# Mutating a nanobody against a molybdopterin synthase sulfur carrier

A histidine sits among phenylalanines on the strands of this binding site, with acidic side chains nearby. The target is the molybdopterin synthase sulfur carrier subunit from Acidobacteriota, and the binder is a 115-residue nanobody.

Target sequence: MSVTVFLSGHLKTFSNGDLEVPVVGEFANVGEALDSLWKIHPALRDRVLNEQGEIRTHVNIFAGTDDVKRLKGLQTRIDPGIELHIFNAVSGG

Starting nanobody: QLQLVESGGGLVQAGGSMRLSCAASRNIAFYLVGWHRQAPGKQRELVAKILLRGTDYADSVKGRFTISRDNTKNTVYLQMNSLKVEDTAVYYCAAFNVGEGRSYWGQGTQVTVSS

Computed backbone of the complex, before any changes:
Amino acid sequence: MSVTVFLSGHLKTFSNGDLEVPVVGEFANVGEALDSLWKIHPALRDRVLNEQGEIRTHVNIFAGTDDVKRLKGLQTRIDPGIELHIFNAVSGG
Amino acid sequence: QLQLVESGGGLVQAGGSMRLSCAASRNIAFYLVGWHRQAPGKQRELVAKILLRGTDYADSVKGRFTISRDNTKNTVYLQMNSLKVEDTAVYYCAAFNVGEGRSYWGQGTQVTVSS
């Protein structure tokens, strides 16, 4: 399946200028899709996750239109073709 | 301050169509934008929401309503087709800034569906 990951503009330098990153694979959940993202752009991981592998306090990830922090976090299940959105809380201003 | 202004409401016959517009005073491209409605005597309910290209709909409107956006005009639309009397409500546009955790609401526009 294909999952497209959209990144807030503050993350641009950590993804080599790419703000829209398709990842391809079989993903049971958000965490697995992000594991594929880190293989493409390794610098993103530490901006999104803390040392415990948890989503940073000032980072939000949406699976489609739902904030995964209000669901099962990285264990949130995803369907083929879903958009993941990674927001940095400082960017909204 | 973000301001939202809804327009396009009015009277329509059942089976008809109507498009609502939500014009924002600034860029809302990365806001979670939703249309909500409140019928008389009922709780306000989410009808549709959009984040970038992702959309989701209440079951009662799936296949009949379409949310879309035009970021060059800072505007989000709700196309309502195959309208039913039970769609009668005040429709509100809401924009949620995910980064700030703040919601902004319009004043609402009345949609009345007559049989």

All structures and outcomes here are computed from models of the interface, not measured. Numbering runs sequentially along each chain rather than by an antibody scheme. Each mutation is made in the current lead, the best nanobody so far, and compared with it.

## Round 1: L51S

Binder L51, in CDR2, rests against target F62, H85 and F87. Binding-wise, the L51S variant is predicted to be impaired, and leucine stays. The model cannot place the variant reliably; serine is probably too small and polar to cover these rings.

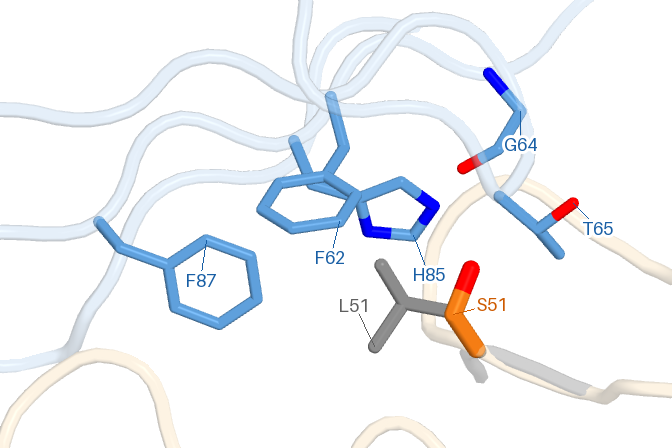
L51S is overlaid on the earlier pose near target F62, H85 and F87, with the old side chain gray, the new one orange and target residues blue. Only one of the repeated predictions is pictured each time, with dashes for its possible hydrogen bonds; the text follows the consensus of the predictions, so the two can differ.

## Round 2: G99F

Binder G99, in CDR3, only grazes target A89. The short version for G99F: likely worse predicted binding, so it is dropped. No dependable pose emerges, and the rigid ring may be hard to accommodate here.

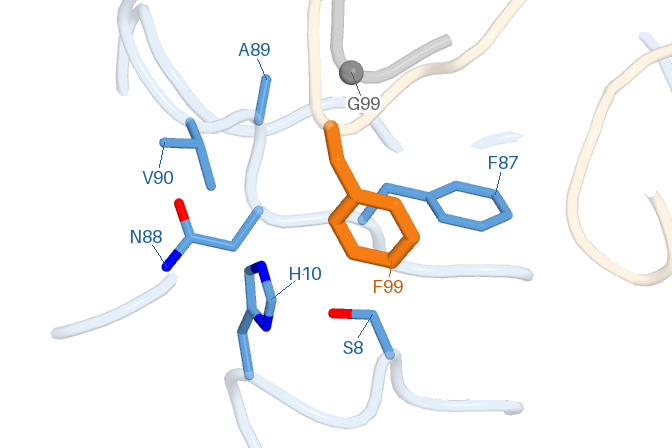
G99F is shown with target F87, N88, A89 and V90.

## Round 3: V98Y

Binder V98, in CDR3, lies against target N60, F62 and F87. Modeling suggests that, upon V98Y, the binder loses affinity, so valine remains. The new contacts are uncertain, but tyrosine plausibly crowds a spot suited to a compact side chain.

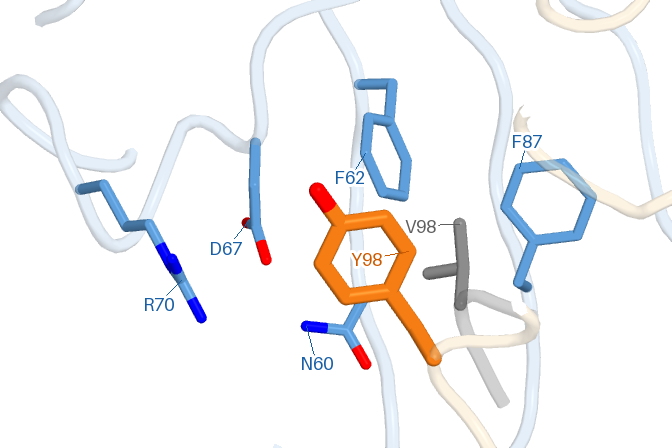
V98Y is shown with target N60, F62 and F87.

## Round 4: L51F

L51F puts a ring where the binder's leucine meets target F62, H85 and F87. Once it is in the sequence, affinity is expected to be lower, and the current lead stands. The variant has no clear placement. Together with L51S, this suggests that both shape and hydrophobicity matter.

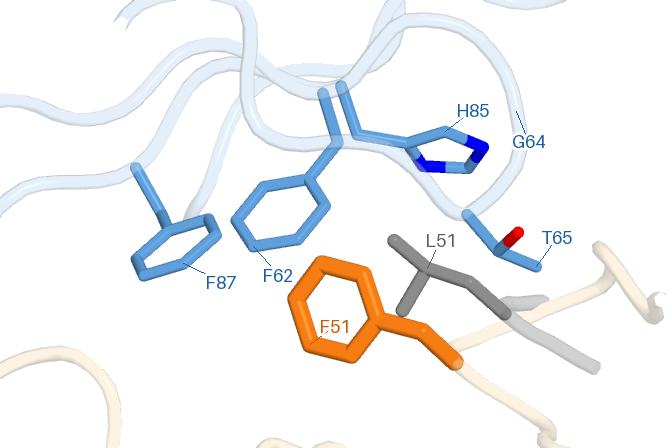
L51F is shown with target F62, H85 and F87.

## Round 5: D56K

Binder D56, in CDR2, sits close to the like charge of target D66. For D56K, the computed binding call is improved, and the mutation is carried forward. K56 forms a salt bridge with D66, so a probable repulsion gives way to attraction.

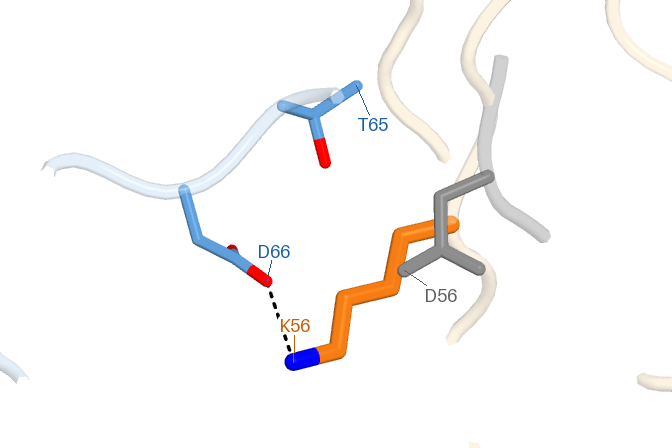
D56K is shown with target T65 and D66.

## Round 6: L52I

Binder L52, in CDR2, contacts target F6, E83 and H85. In predicted binding, the L52I variant is severely impaired and is set aside. Its pose is unresolved. Isoleucine branches next to the backbone, which may fit this loop poorly.

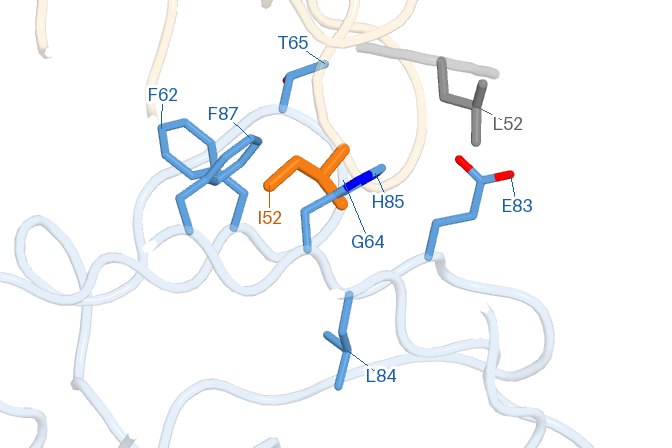
L52I is overlaid on the earlier pose near target F62, E83, H85 and F87.

## Round 7: L32N

Binder L32, in CDR1, leans on target T65. The short version for L32N: likely much worse binding in the model, so leucine stays. No trustworthy complex results. A polar amide presumably substitutes badly for nonpolar packing against the threonine.

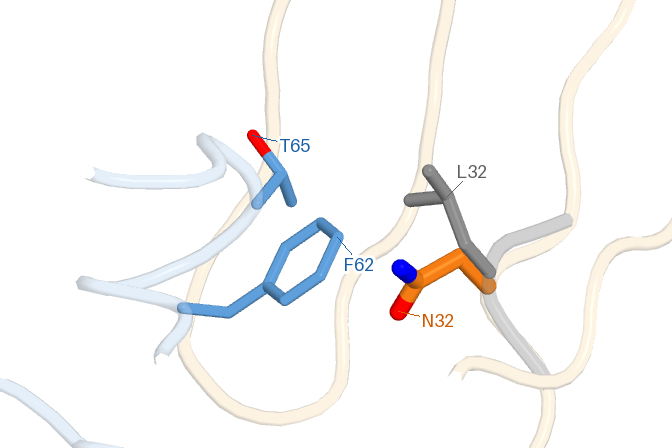
L32N is overlaid on the earlier pose near target F62 and T65.

## Round 8: R53N

Binder R53, in CDR2, holds target E83 through a salt bridge, packing and a backbone hydrogen bond. Modeling suggests that R53N costs the binder affinity, and it is not kept. The variant's position is uncertain, but a short, neutral asparagine cannot supply the salt bridge, which may explain the loss.

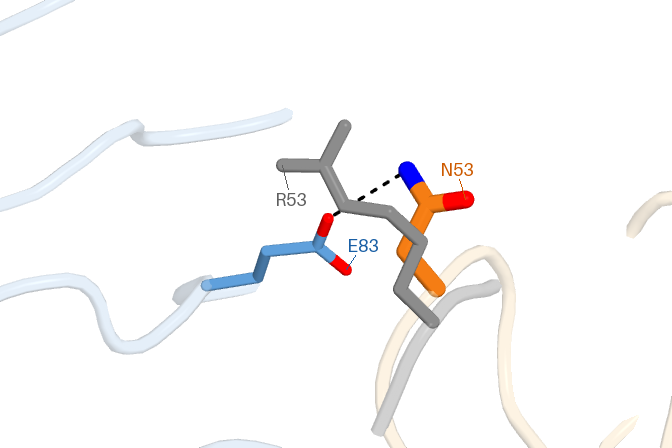
R53N is shown with target E83.

## Round 9: R53G

R53G removes the binder side chain that pairs with target E83. With it in the sequence, affinity is expected to be far lower, so arginine remains. The model settles on no reliable arrangement. Beyond losing the charge, glycine gives up packing and may loosen CDR2.

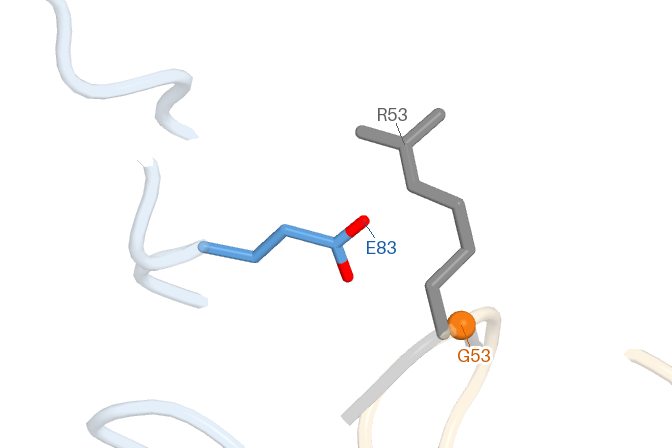
R53G is shown with target E83.

## Round 10: V98P

V98P places proline where the binder's valine meets target N60, F62 and F87. The computed binding call is greatly weakened relative to the current lead, which stands. With no credible pose, contacts cannot explain the result; proline's backbone constraint is one possibility.

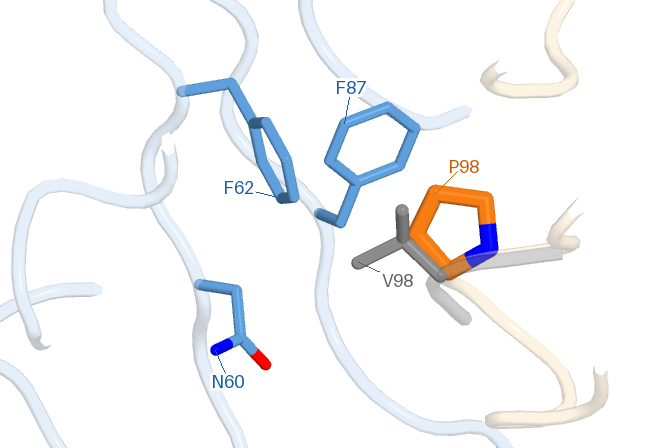
V98P is overlaid on the earlier pose near target N60, F62 and F87.

## Round 11: L52R

Binder L52 still touches target F6, E83 and H85. Binding-wise, the L52R variant is predicted to be improved, and the mutation joins D56K. R52 keeps those contacts and adds a salt bridge to target E20. Its long stem, unbranched near the backbone, seems to stand in for leucine while its tip reaches the acid.

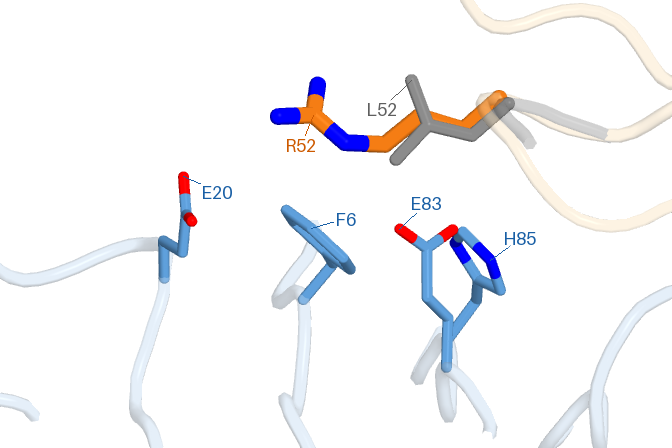
L52R is shown with target F6, E20, E83 and H85.

## Round 12: G54S

In the current lead, CDR2 residue G54 only brushes target T65 and E83. The short version for G54S: likely better predicted binding, and it is kept alongside L52R/D56K. S54 nestles against target G64 and hydrogen bonds to E83 through both backbone and side chain. A small hydroxyl group appears to suit this space.

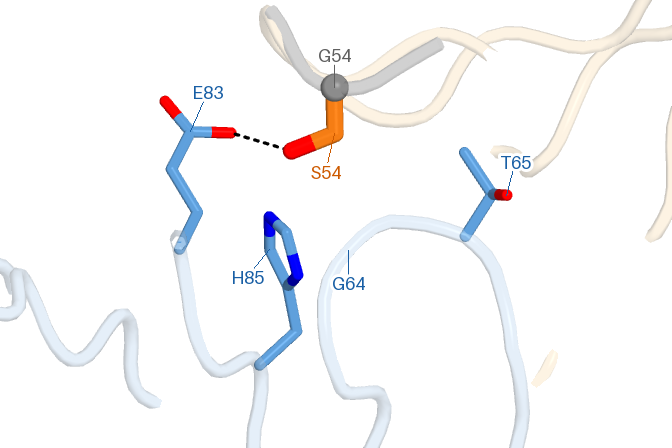
G54S is shown with target G64, T65, E83 and H85.

## Round 13: V98P

V98P now enters the L52R/G54S/D56K binder, where valine still contacts target N60, F62 and F87. Modeling suggests that the binder roughly retains its affinity, and valine stays. P98 keeps F62 and F87 but loses N60. The contrast with round 10 suggests that the revised CDR2 helps the binder tolerate proline here.

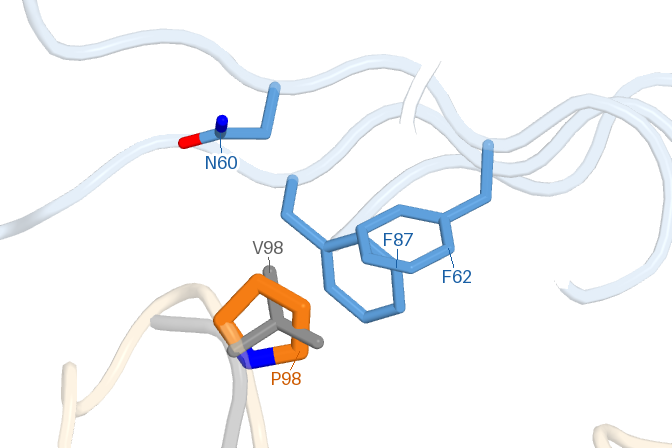
V98P is shown with target N60, F62 and F87.

## Round 14: S54Y

Binder S54 touches target G64 and hydrogen bonds to E83. Once S54Y is in the sequence, affinity is expected to be much lower, so serine is retained. The variant cannot be positioned with confidence, and tyrosine is probably too bulky for the gap.

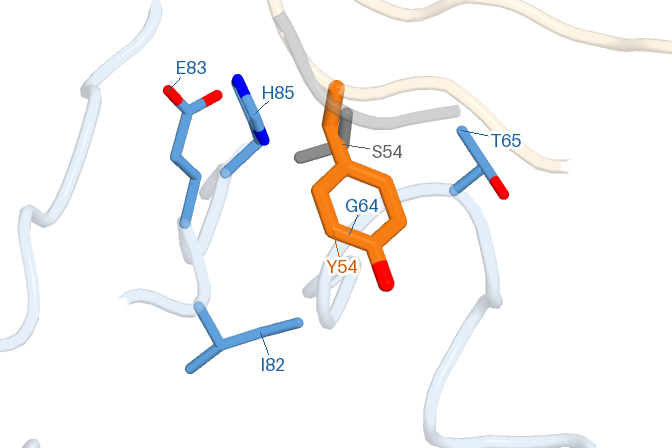
S54Y is shown with target G64, T65, E83 and H85.

## Round 15: S54T

S54T adds a methyl group to the binder serine lying by target G64 and E83. The computed binding call is sharply weakened, and the mutation is dropped. T54 keeps G64 and a hydrogen bond to E83, and gains target T65, but the backbone bond to E83 disappears. The branch may push the loop out of position.

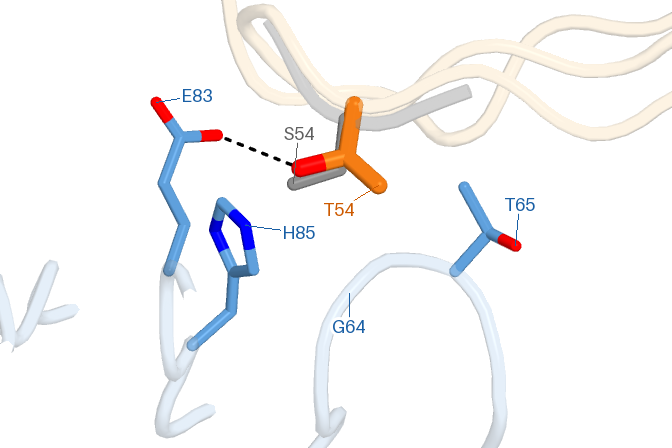
S54T is shown with target G64, T65, E83 and H85.

## Round 16: I50H

Binder I50, in CDR2, makes only glancing contact with target T65. In predicted binding, the I50H variant is heavily impaired, so isoleucine stays. H50 touches T65 just as lightly, so the contacts do not explain the loss. Isoleucine may instead support the nanobody's own structure.

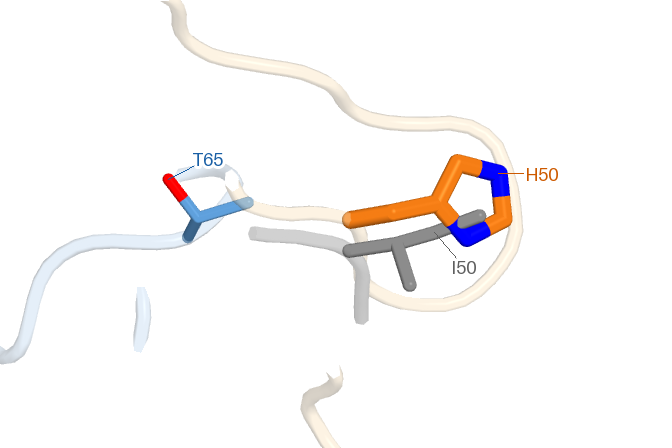
I50H is shown with target T65.

## Round 17: K56H

Binder K56 forms a salt bridge with target D66. The short version for K56H: likely no real change in modeled binding, and lysine remains. H56 lacks the bridge and merely skims target T65. The benefit of D56K may therefore come mostly from removing the aspartate's negative charge.

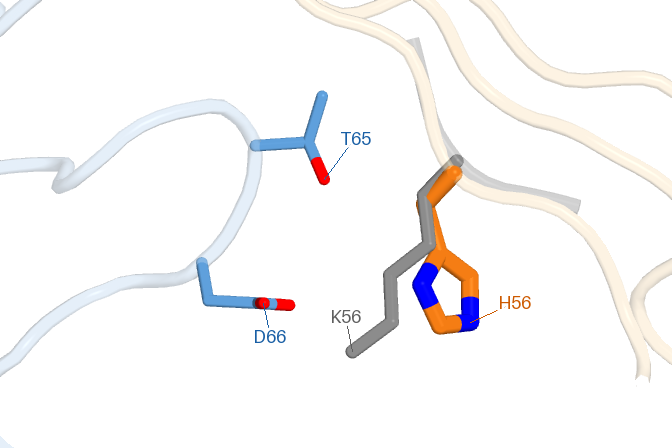
K56H is shown with target T65 and D66.

## Round 18: S54R

S54R puts a long cation where the binder's serine meets target G64 and E83. Modeling suggests a large loss of affinity, leaving the current lead in place. No convincing pose appears. As with tyrosine and threonine, lack of room is the likely problem, despite the nearby acid.

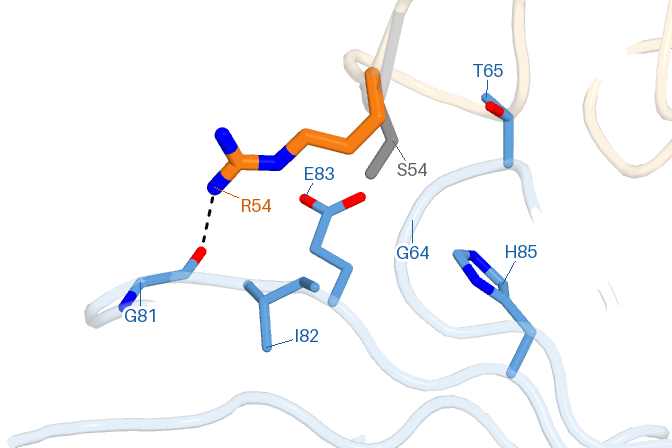
S54R is shown with target G64, T65, E83 and H85.

## Round 19: G99L

Binder G99 now lightly touches target N88, A89 and V90. Once G99L is in the sequence, affinity is expected to be higher, and the mutation is kept. L99 settles against target F87 and N88, while binder R53 gains a salt bridge to target E20 and loses its packing against E83. Leucine probably extends the hydrophobic contact more comfortably than phenylalanine, although G99F was tested in a different background.

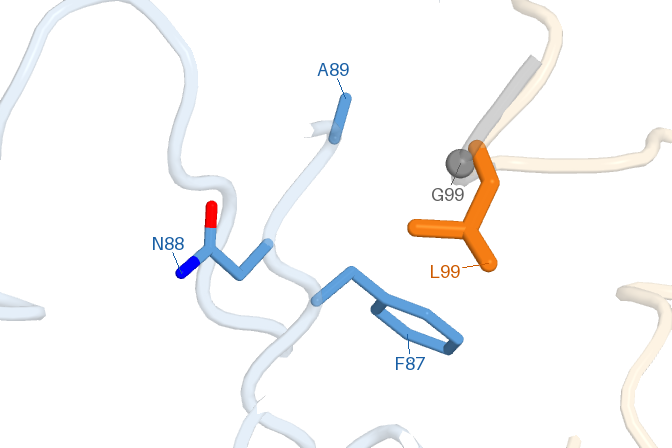
G99L is shown with target F87, N88 and A89.

## The L52R/G54S/D56K/G99L design

The best design overall carries L52R/G54S/D56K/G99L. It is predicted to bind far better than the starting nanobody, and its interface is modeled with confidence.

Final sequence: QLQLVESGGGLVQAGGSMRLSCAASRNIAFYLVGWHRQAPGKQRELVAKILRRSTKYADSVKGRFTISRDNTKNTVYLQMNSLKVEDTAVYYCAAFNVLEGRSYWGQGTQVTVSS

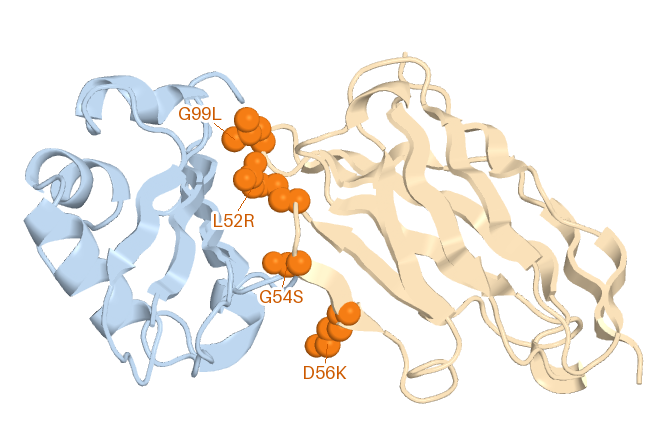
The whole final complex shows the target in pale blue and the binder in pale orange, with side chains that differ from the start as orange spheres.

## What this target wants

The predictions favor medium-sized aliphatic side chains over the target's aromatic patch. Binder L51 covers target F62, H85 and F87, binder V98 meets F62 and F87, and binder L99 reaches F87 and N88. In CDR1, L32 rests on target T65, and the untested F30 on target F6.

They also favor positive charge facing the target's acids. Binder R52 and R53 pair with target E20 and E83, and binder K49 and K56 with target D66, though at position 56 avoiding an acid may be enough. Serine is the preferred residue among those tried at binder position 54, where the final model retains its packing against target G64 but not its hydrogen bonds.

On the binder, the predictions argue against anything larger than serine at 54, the aromatic replacements tried at 51, 98 and 99, and polar replacements at 32, 50 and 51. They also disfavor isoleucine at 52 and giving up arginine at 53. Proline at 98 is at best neutral, depending on the rest of the sequence.